Q: What are the target and the starting binder?

A: The target is a STAS/SEC14 domain-containing protein from Pseudomonadota: MTIRLAHNKALELNLVEYSDVVTIDQLKAIAAYGARHPNFLKCDTLNLVTPDGDFSSIAFAELDGLFTRYAKLYARLDFQIYRRSAWLCLSPTAQSHVGYWLGERDLKGALSSAVRQFSTLTEACDWLLLAAADIAAIERRDGFAEIARFERASAPRALAT

The binder is a helical minibinder of 63 residues: SKEKLRELKEFYKEVEELIQFLMKKAEEVKNEEKKKELEEDIKRQKKIIERLEKKIKAEEAKQ

Predicted structure:
């Protein structure tokens, strides 16, 4: 149960993978990572929600708080950075949360980001200005180095049975 | 399509404006480490311009 952050130097692209059950504490951990690593906040990003991705433990109001947290981080960068953040949500159950995040927010003004959702990797990569050849590299994670991983805090499950 | 070409050209203009803003800020900043950070930001945006030029040219060829 993990959020994985990876970066490809040749593409200057972040890949953020959301898999299994994702908690608000994990999303806050990404924001904390960005606070310590401003270059992560400045780069184009592909956000991939895998088919088993599940945001149902997160209230929509918690996403509003997360937006405020990111807005503060971007305000501290001194200089406006414009980046593209593409969402590819392969999880039917996670779609409502992705839609809520992308809803009526000033992502460009507050987060220096153009943000769009796509139904295919090809469309997302084209919008990110990547070449058609880069699609295969992304699928294989070629050139992507893992830079952070955020696991959900575990509770002892054996005691629950 | 004509709409895709319009969007690409608008993005091109936005990135050009950002580059000019960053270049001006890099000349004003006295801290050498911050100045180097801005120069790397400028270099990144110039790569985006190069990619945009290729995409615009390819889209224009479809007209």
């Amino acid at each position: 149960m993990t959020i994985r952050l990876a970066h490809n130097k040749a593409l200057e692209l972040n890949l953020v993978e959301y898999s299994d059950v994702v908690t608000i504490d994990q999303l806050k951990a990404i924001a904390a990572y960005g606070a310590r690593h401003p270059n992560f906040l400045k780069c184009d990003t592909l956000n991939l929600v895998t088919p088993d991705g599940d945001f149902s433990s997160i209230a929509f109001a918690e996403l509003d708080g997360l937006f405020t947290r990111y807005a503060k981080l971007y305000a501290r960068l001194d200089f406006q950075i414009y980046r593209r953040s593409a969402w590819l949500c392969l999880s039917p159950t996670a779609q409502s949360h992705v839609g809520y995040w992308l809803g009526e927010r000033d992502l460009k003004g507050a987060l220096s980001s153009a943000v769009r959702q796509f139904s295919t990797l090809t469309e997302a990569c084209d919008w990110l200005l990547l070449a058609a050849a880069d699609i295969a590299a992304i699928e294989r994670r070629d050139g992507f180095a893992e830079i952070a991983r955020f696991e959900r805090a575990s509770a002892p499950r054996a005691l629950a049975t | 399509s004509k709409e895709k070409l319009r969007e690409l050209k608008e993005f091109y203009k936005e990135v050009e404006e950002l580059i000019q803003f960053l270049m001006k800020k890099a000349e004003e900043v006295k801290n050498e480490e911050k100045k180097k950070e801005l120069e790397e930001d400028i270099k990144r945006q110039k790569k985006i311009i190069e990619r945009l030029e290729k995409k615009i040219k390819a889209e224009e060829a479809k007209q």

Q: Where do they meet?

A: The target offers a hydrophobic patch around Tyr82 and Leu129, bordered by charged residues including Glu12, Lys42, Arg116 and Asp126. Two binder helices lie across it. All structures and binding outcomes here are computed predictions, not measurements. Each trial mutates the best binder so far, called the parent sequence.

Q: What does p.Phe11Ile/p.Glu14Gln/p.Arg51Tyr do?

A: Phe11 packs against the target's Tyr82, Arg84 and Leu129, and Glu14 bonds with its Tyr82 and Lys108. Arg51 hydrogen-bonds to the backbone of target Leu11 and rests on Leu129. Predicted affinity decreases sharply. No reliable binding arrangement emerges, and the mutations' effects cannot be separated.

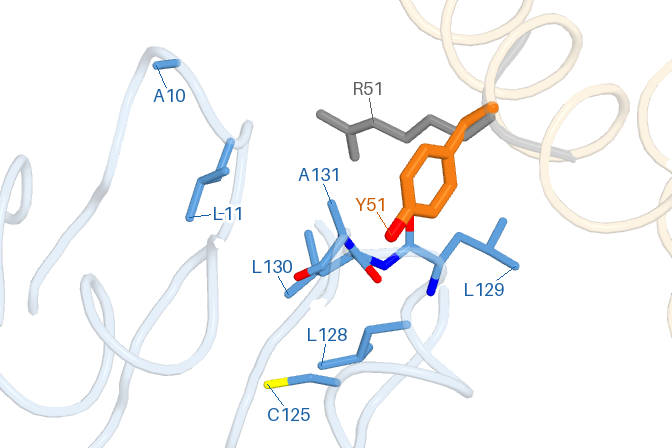
Position 51 in p.Arg51Tyr, overlaid on the parent's pose near target Leu11 and Leu129, with the old side chain gray, the new orange and the target blue. These views use one predicted model apiece and draw its polar contacts as dashes; the description keeps to bonds found in a majority of the models.

Q: And p.Arg51Phe/p.Leu52Met/p.Lys55Ile?

A: These second-helix residues all touch target Leu129, and Lys55 also forms a salt bridge with target Asp126 and a hydrogen bond to the Leu130 backbone. Predicted affinity is far lower. The binder's placement is uncertain, perhaps because hydrophobic side chains cannot supply the polar bonds around this patch.

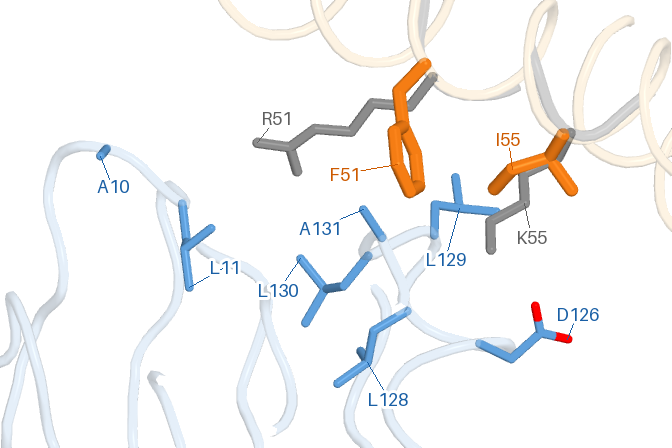
p.Arg51Phe/p.Lys55Ile overlaid on the parent's pose near target Leu11, Asp126 and Leu129.

Q: What about p.Phe11Leu/p.Asp41His/p.Lys55Glu?

A: Besides Phe11 and Lys55, this changes Asp41, which pairs with target Lys42 and touches Ile81. There is a large decrease in predicted affinity, without a dependable model of the complex. Glu55 could repel target Asp126, though the other mutations may matter as much.

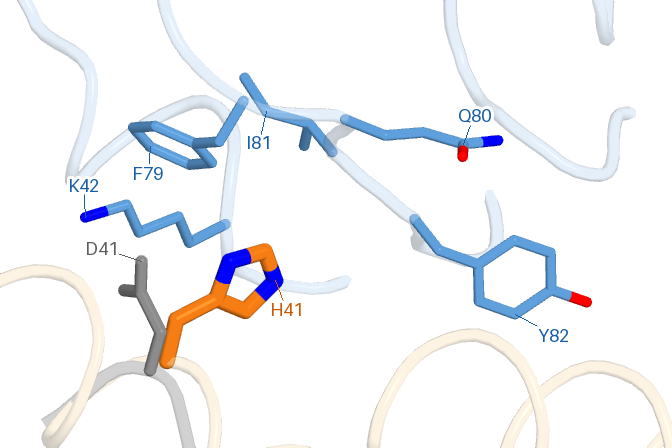
p.Asp41His near target Lys42 and Ile81.

Q: How does p.Leu18Tyr/p.Leu38Phe/p.Arg44Glu fare?

A: Leu18 lies against the target's Gln80, Ile81 and Tyr82, Leu38 has no lasting contact, and Arg44 grazes the target's Glu12 and Lys42 region. Predicted affinity decreases greatly. The binder finds no clear position; either crowding by the rings or the charge reversal might contribute.

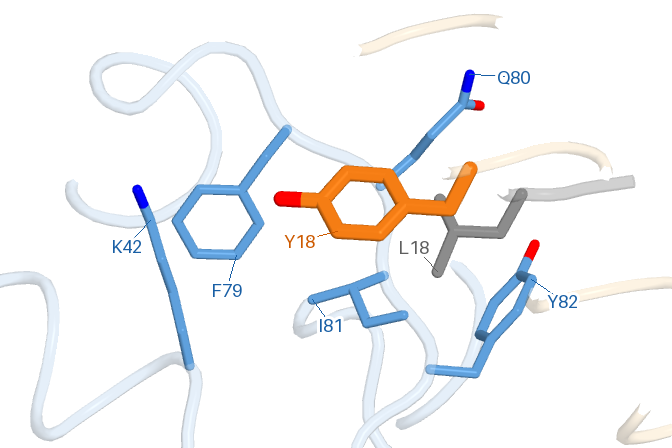
p.Leu18Tyr beside target Gln80, Ile81 and Tyr82.

Q: What happens with p.Asp41Glu?

A: Asp41, on the second helix, makes the salt bridge to target Lys42. Predicted affinity is lower, and the docking becomes uncertain. Glutamate keeps the charge but adds a carbon, suggesting that length matters here.

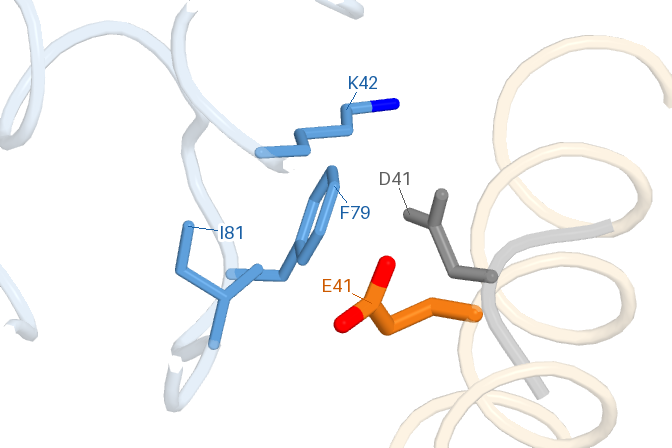
p.Asp41Glu near target Lys42 and Ile81.

Q: And p.Lys55Met?

A: Lys55 engages the target's Asp126, Leu129 and Leu130. Predicted affinity decreases. Met55 keeps only the Leu129 packing, and binder Phe11 loses contact with target Tyr82. Methionine mimics lysine's hydrocarbon stem, so the missing charged tip is the likely cost.

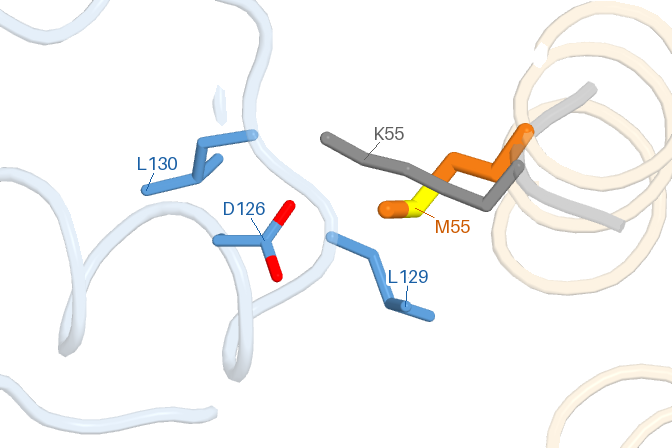
p.Lys55Met beside target Asp126, Leu129 and Leu130.

Q: What does p.Leu22His do?

A: Leu22, on the first helix, only brushes target Gln80 and Ile81. Predicted affinity is essentially unchanged. His22 hydrogen-bonds to the Gln80 backbone, a bond that may just repay the cost of displacing water.

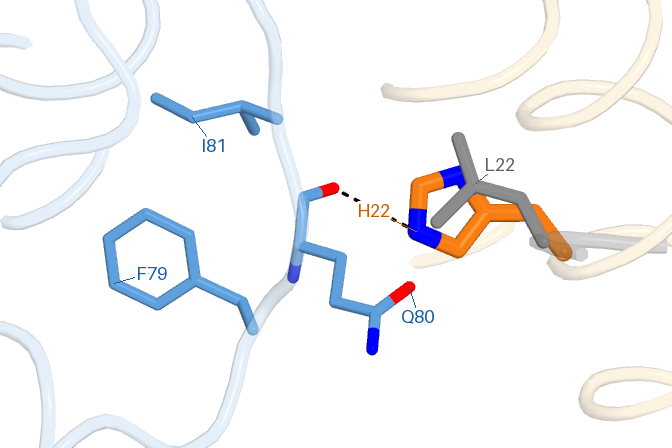
p.Leu22His near target Gln80 and Ile81.

Q: What about p.Lys25Arg?

A: Lys25, further along that helix, has no persistent partner on the target. Predicted affinity stays about level. Arg25 reaches target Asp78, but a salt bridge at the edge of an interface is probably too exposed to add much.

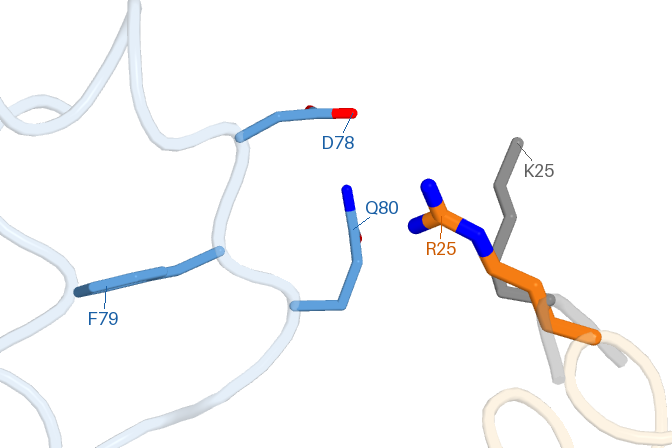
p.Lys25Arg near target Asp78.

Q: And p.Lys34Asn?

A: Lys34, early in the second helix, lightly touches target Leu77 and Asp78. Predicted affinity is much lower, with no trustworthy placement. Such faint contacts do not explain this, though asparagine both removes a charge near Asp78 and suits helices less well.

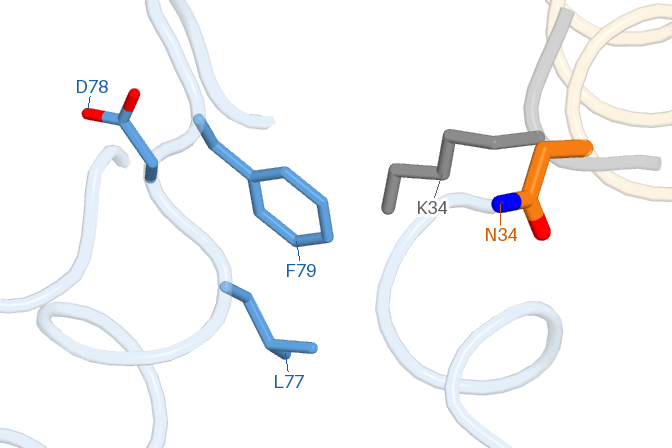
p.Lys34Asn near target Leu77 and Asp78.

Q: How does p.Leu22Ile/p.Leu38Asp/p.Asp41Glu fare?

A: Leu22 and Leu38 have little or no target contact, while Asp41 pairs with target Lys42. Predicted affinity decreases steeply, and the complex is poorly defined. The loss exceeds that of p.Asp41Glu alone, so replacing the leucines probably adds harm, perhaps within the binder's fold.

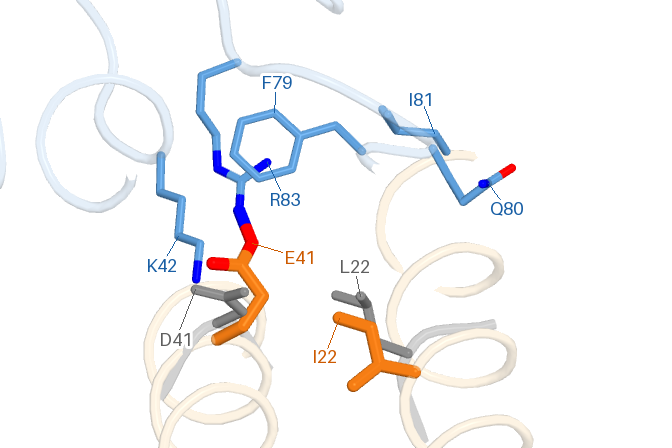
p.Leu22Ile/p.Asp41Glu near target Lys42, Gln80 and Ile81.

Q: What does p.Arg51Phe do by itself?

A: Arg51 spans the target's Leu11 backbone and Leu129. Predicted affinity is far lower, and no convincing arrangement remains. Phenylalanine could pack against leucine but cannot donate a side-chain hydrogen bond. Tyrosine, tried alongside other mutations, also fares badly, so arginine's flexible reach and polar tip both seem important.

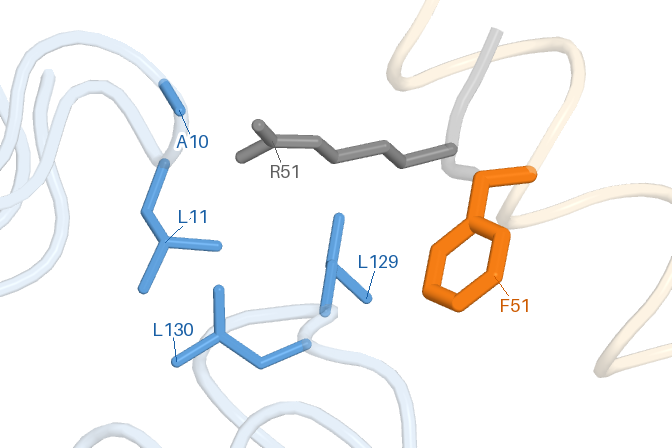
p.Arg51Phe near target Leu11 and Leu129.

Q: What about p.Lys4Glu?

A: Lys4, at the start of the first helix, forms a salt bridge with target Asp126. Predicted affinity decreases. Glu4 holds no contact, presumably because an attraction has become a repulsion.

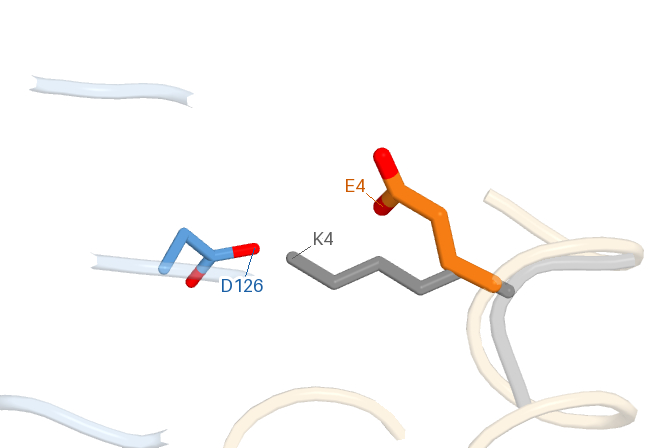
p.Lys4Glu near target Asp126.

Q: And p.Phe11Tyr?

A: Phe11 sits among the target's Tyr82, Arg84 and Leu129. Predicted affinity increases, and this becomes the parent sequence. Tyr11 packs on Arg84 and Leu129, while binder Glu14 loses its salt bridge to target Lys108. These contacts do not explain the gain, although a ring with a hydroxyl may suit a partly polar setting.

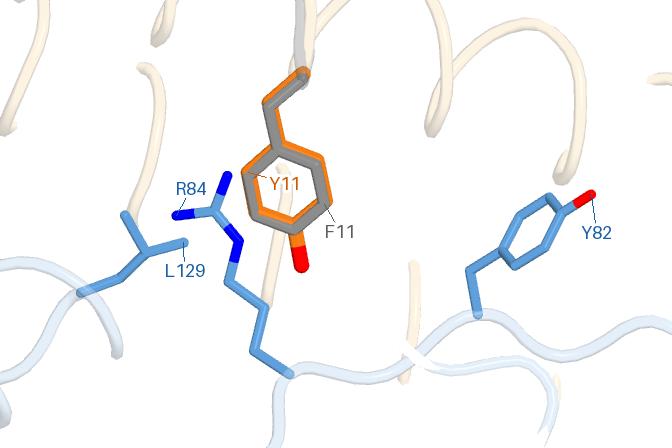
p.Phe11Tyr among target Tyr82, Arg84 and Leu129.

Q: What happens with p.Leu22Tyr/p.Gln45Leu/p.Ile48Lys?

A: All have only glancing contacts with the target: Leu22 with Ile81, Gln45 with Ile81 and Tyr82, and Ile48 with Leu129. Predicted affinity is higher, and all three mutations join the parent sequence.

Tyr22 hydrogen-bonds to the backbone of target Gln80, Lys48 pairs with target Asp44, and Leu45 has no stable contact. Binder Phe21 stops packing on Gln80. The new salt bridge is a plausible contributor, since His22 bonds to the same backbone without benefit, but no mutation is tested alone.

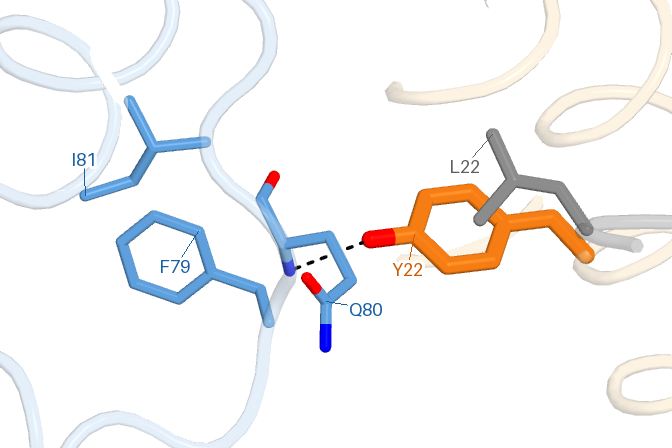
p.Leu22Tyr near target Gln80 and Ile81.

Q: How does p.Glu7Val fare?

A: Glu7, on the first helix, pairs with target Arg116. Predicted affinity is lower. Val7 makes no lasting contact, and the lost salt bridge is the likely cause.

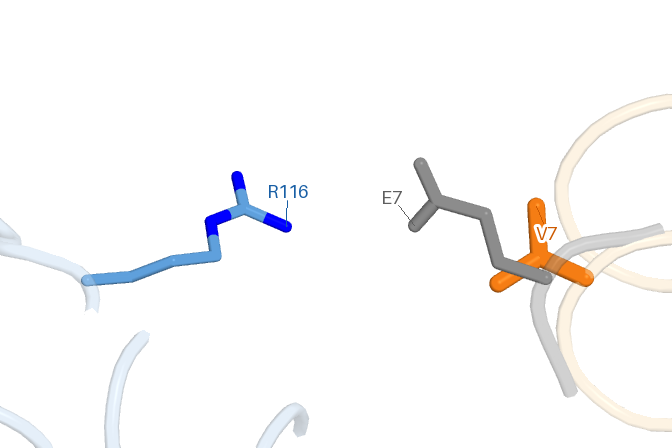
p.Glu7Val near target Arg116.

Q: And p.Val15Thr?

A: Val15, midway along the first helix, has no regular target contact. Predicted affinity increases, so Thr15 is carried forward. It packs on target Tyr82 and hydrogen-bonds with it, including through the backbone, and binder Leu45 now packs there too. Threonine is about valine's size, so it probably adds hydrogen bonding without crowding.

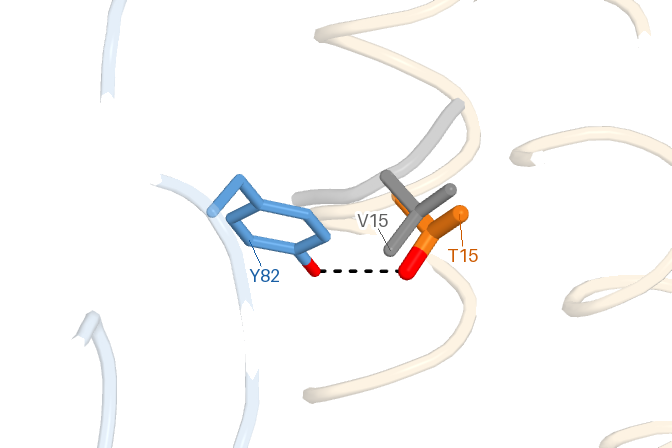
p.Val15Thr beside target Tyr82.

Q: What does p.Lys47Arg do?

A: Lys47, on the second helix, forms a salt bridge with target Glu12. Predicted affinity hardly moves, and the parent sequence stays. Arg47 keeps the bridge and adds packing on Glu12, while binder Arg51 loses packing on target Leu11. Either positive side chain appears to serve.

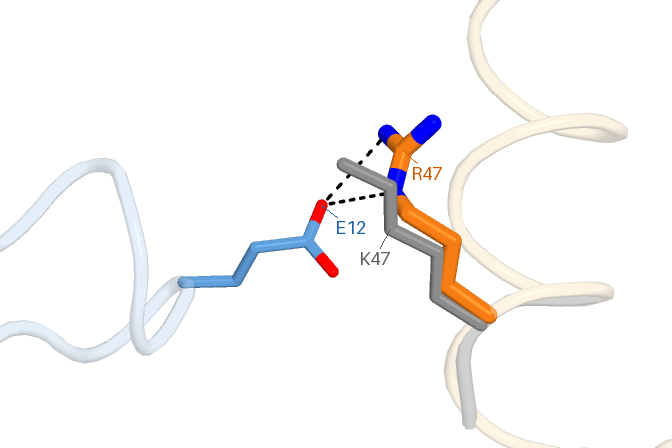
p.Lys47Arg beside target Glu12.

Q: What about p.Ile49Val?

A: Ile49, also on the second helix, has no sustained target contact. Predicted affinity decreases. Val49 has none either, but the interface shifts: Thr15 loses its hydrogen bonds to target Tyr82, and Lys34 its bridge to target Asp78. New contacts from binder Tyr11, Leu18 and Lys25 apparently do not compensate. The smaller side chain may alter how the binder's helices pack together.

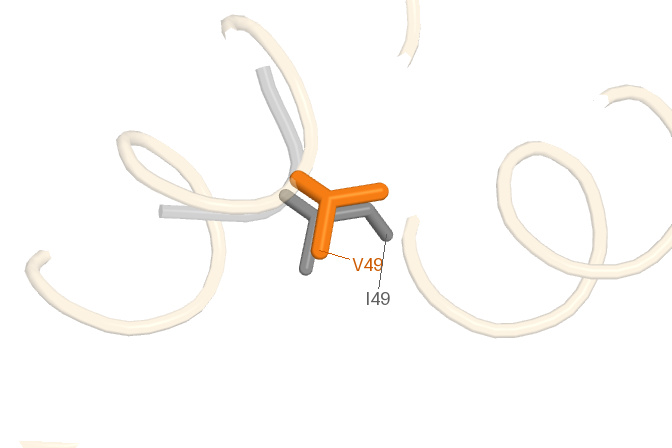
p.Ile49Val, with no target residue close enough to draw.

Q: And p.Leu52Ser?

A: Leu52 packs against target Leu129. Predicted affinity is much lower. Ser52 scarcely reaches Leu129, and target Tyr82 loses its packing with Tyr11 and its hydrogen bonds with Thr15. Binder Tyr22, Lys25 and Arg44 gain polar contacts at the edge, but these seem a poor substitute for hydrophobic packing.

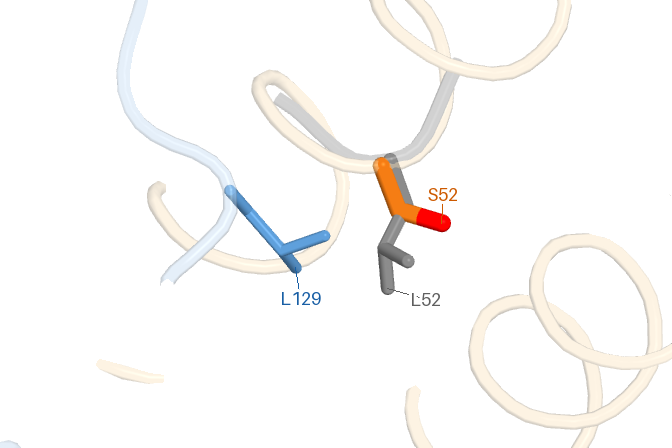
p.Leu52Ser beside target Leu129.

Q: Which design is best overall?

A: The one carrying p.Phe11Tyr/p.Val15Thr/p.Leu22Tyr/p.Gln45Leu/p.Ile48Lys has a confidently modeled interface and far higher predicted affinity than the start: SKEKLRELKEYYKETEELIQFYMKKAEEVKNEEKKKELEEDIKRLKKKIERLEKKIKAEEAKQ

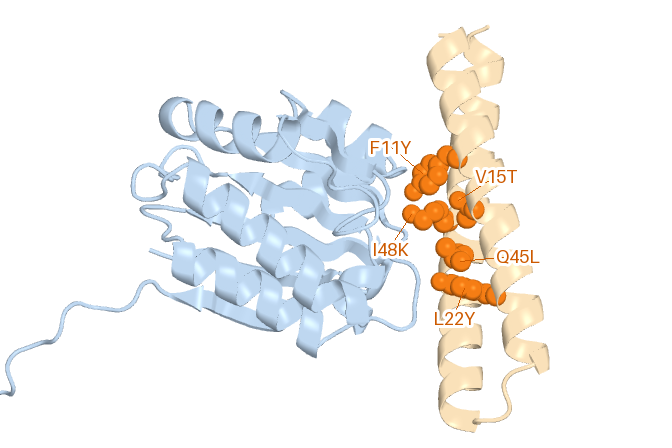
The final complex, with the target pale blue, the binder pale orange and the mutated side chains as orange spheres.

Q: What does this target want from a binder?

A: The predictions favor a packed center, with binder Tyr11 and Leu52 against target Leu129, and Tyr11, Leu18 and Leu45 around target Tyr82. Position 15 favors a small hydroxyl side chain that can bond to Tyr82. Position 51 favors arginine, which reaches the backbone of target Ala10 and Leu11.

Around that center they favor matched charges: binder Lys4 and Lys55 for target Asp126, Glu7 for target Arg116, the short Asp41 for target Lys42, and lysine or arginine at 47 for target Glu12. Binder Lys34 meets target Asp78, and Lys48 meets target Asp44, though the value of Lys48 alone is untested.

They disfavor removing or reversing those charges where tested, lengthening Asp41, putting a ring at 51, and shrinking Leu52 or even Ile49, which lacks a steady target contact. Extra polar contacts from binder positions 22 and 25 bring little predicted benefit on their own.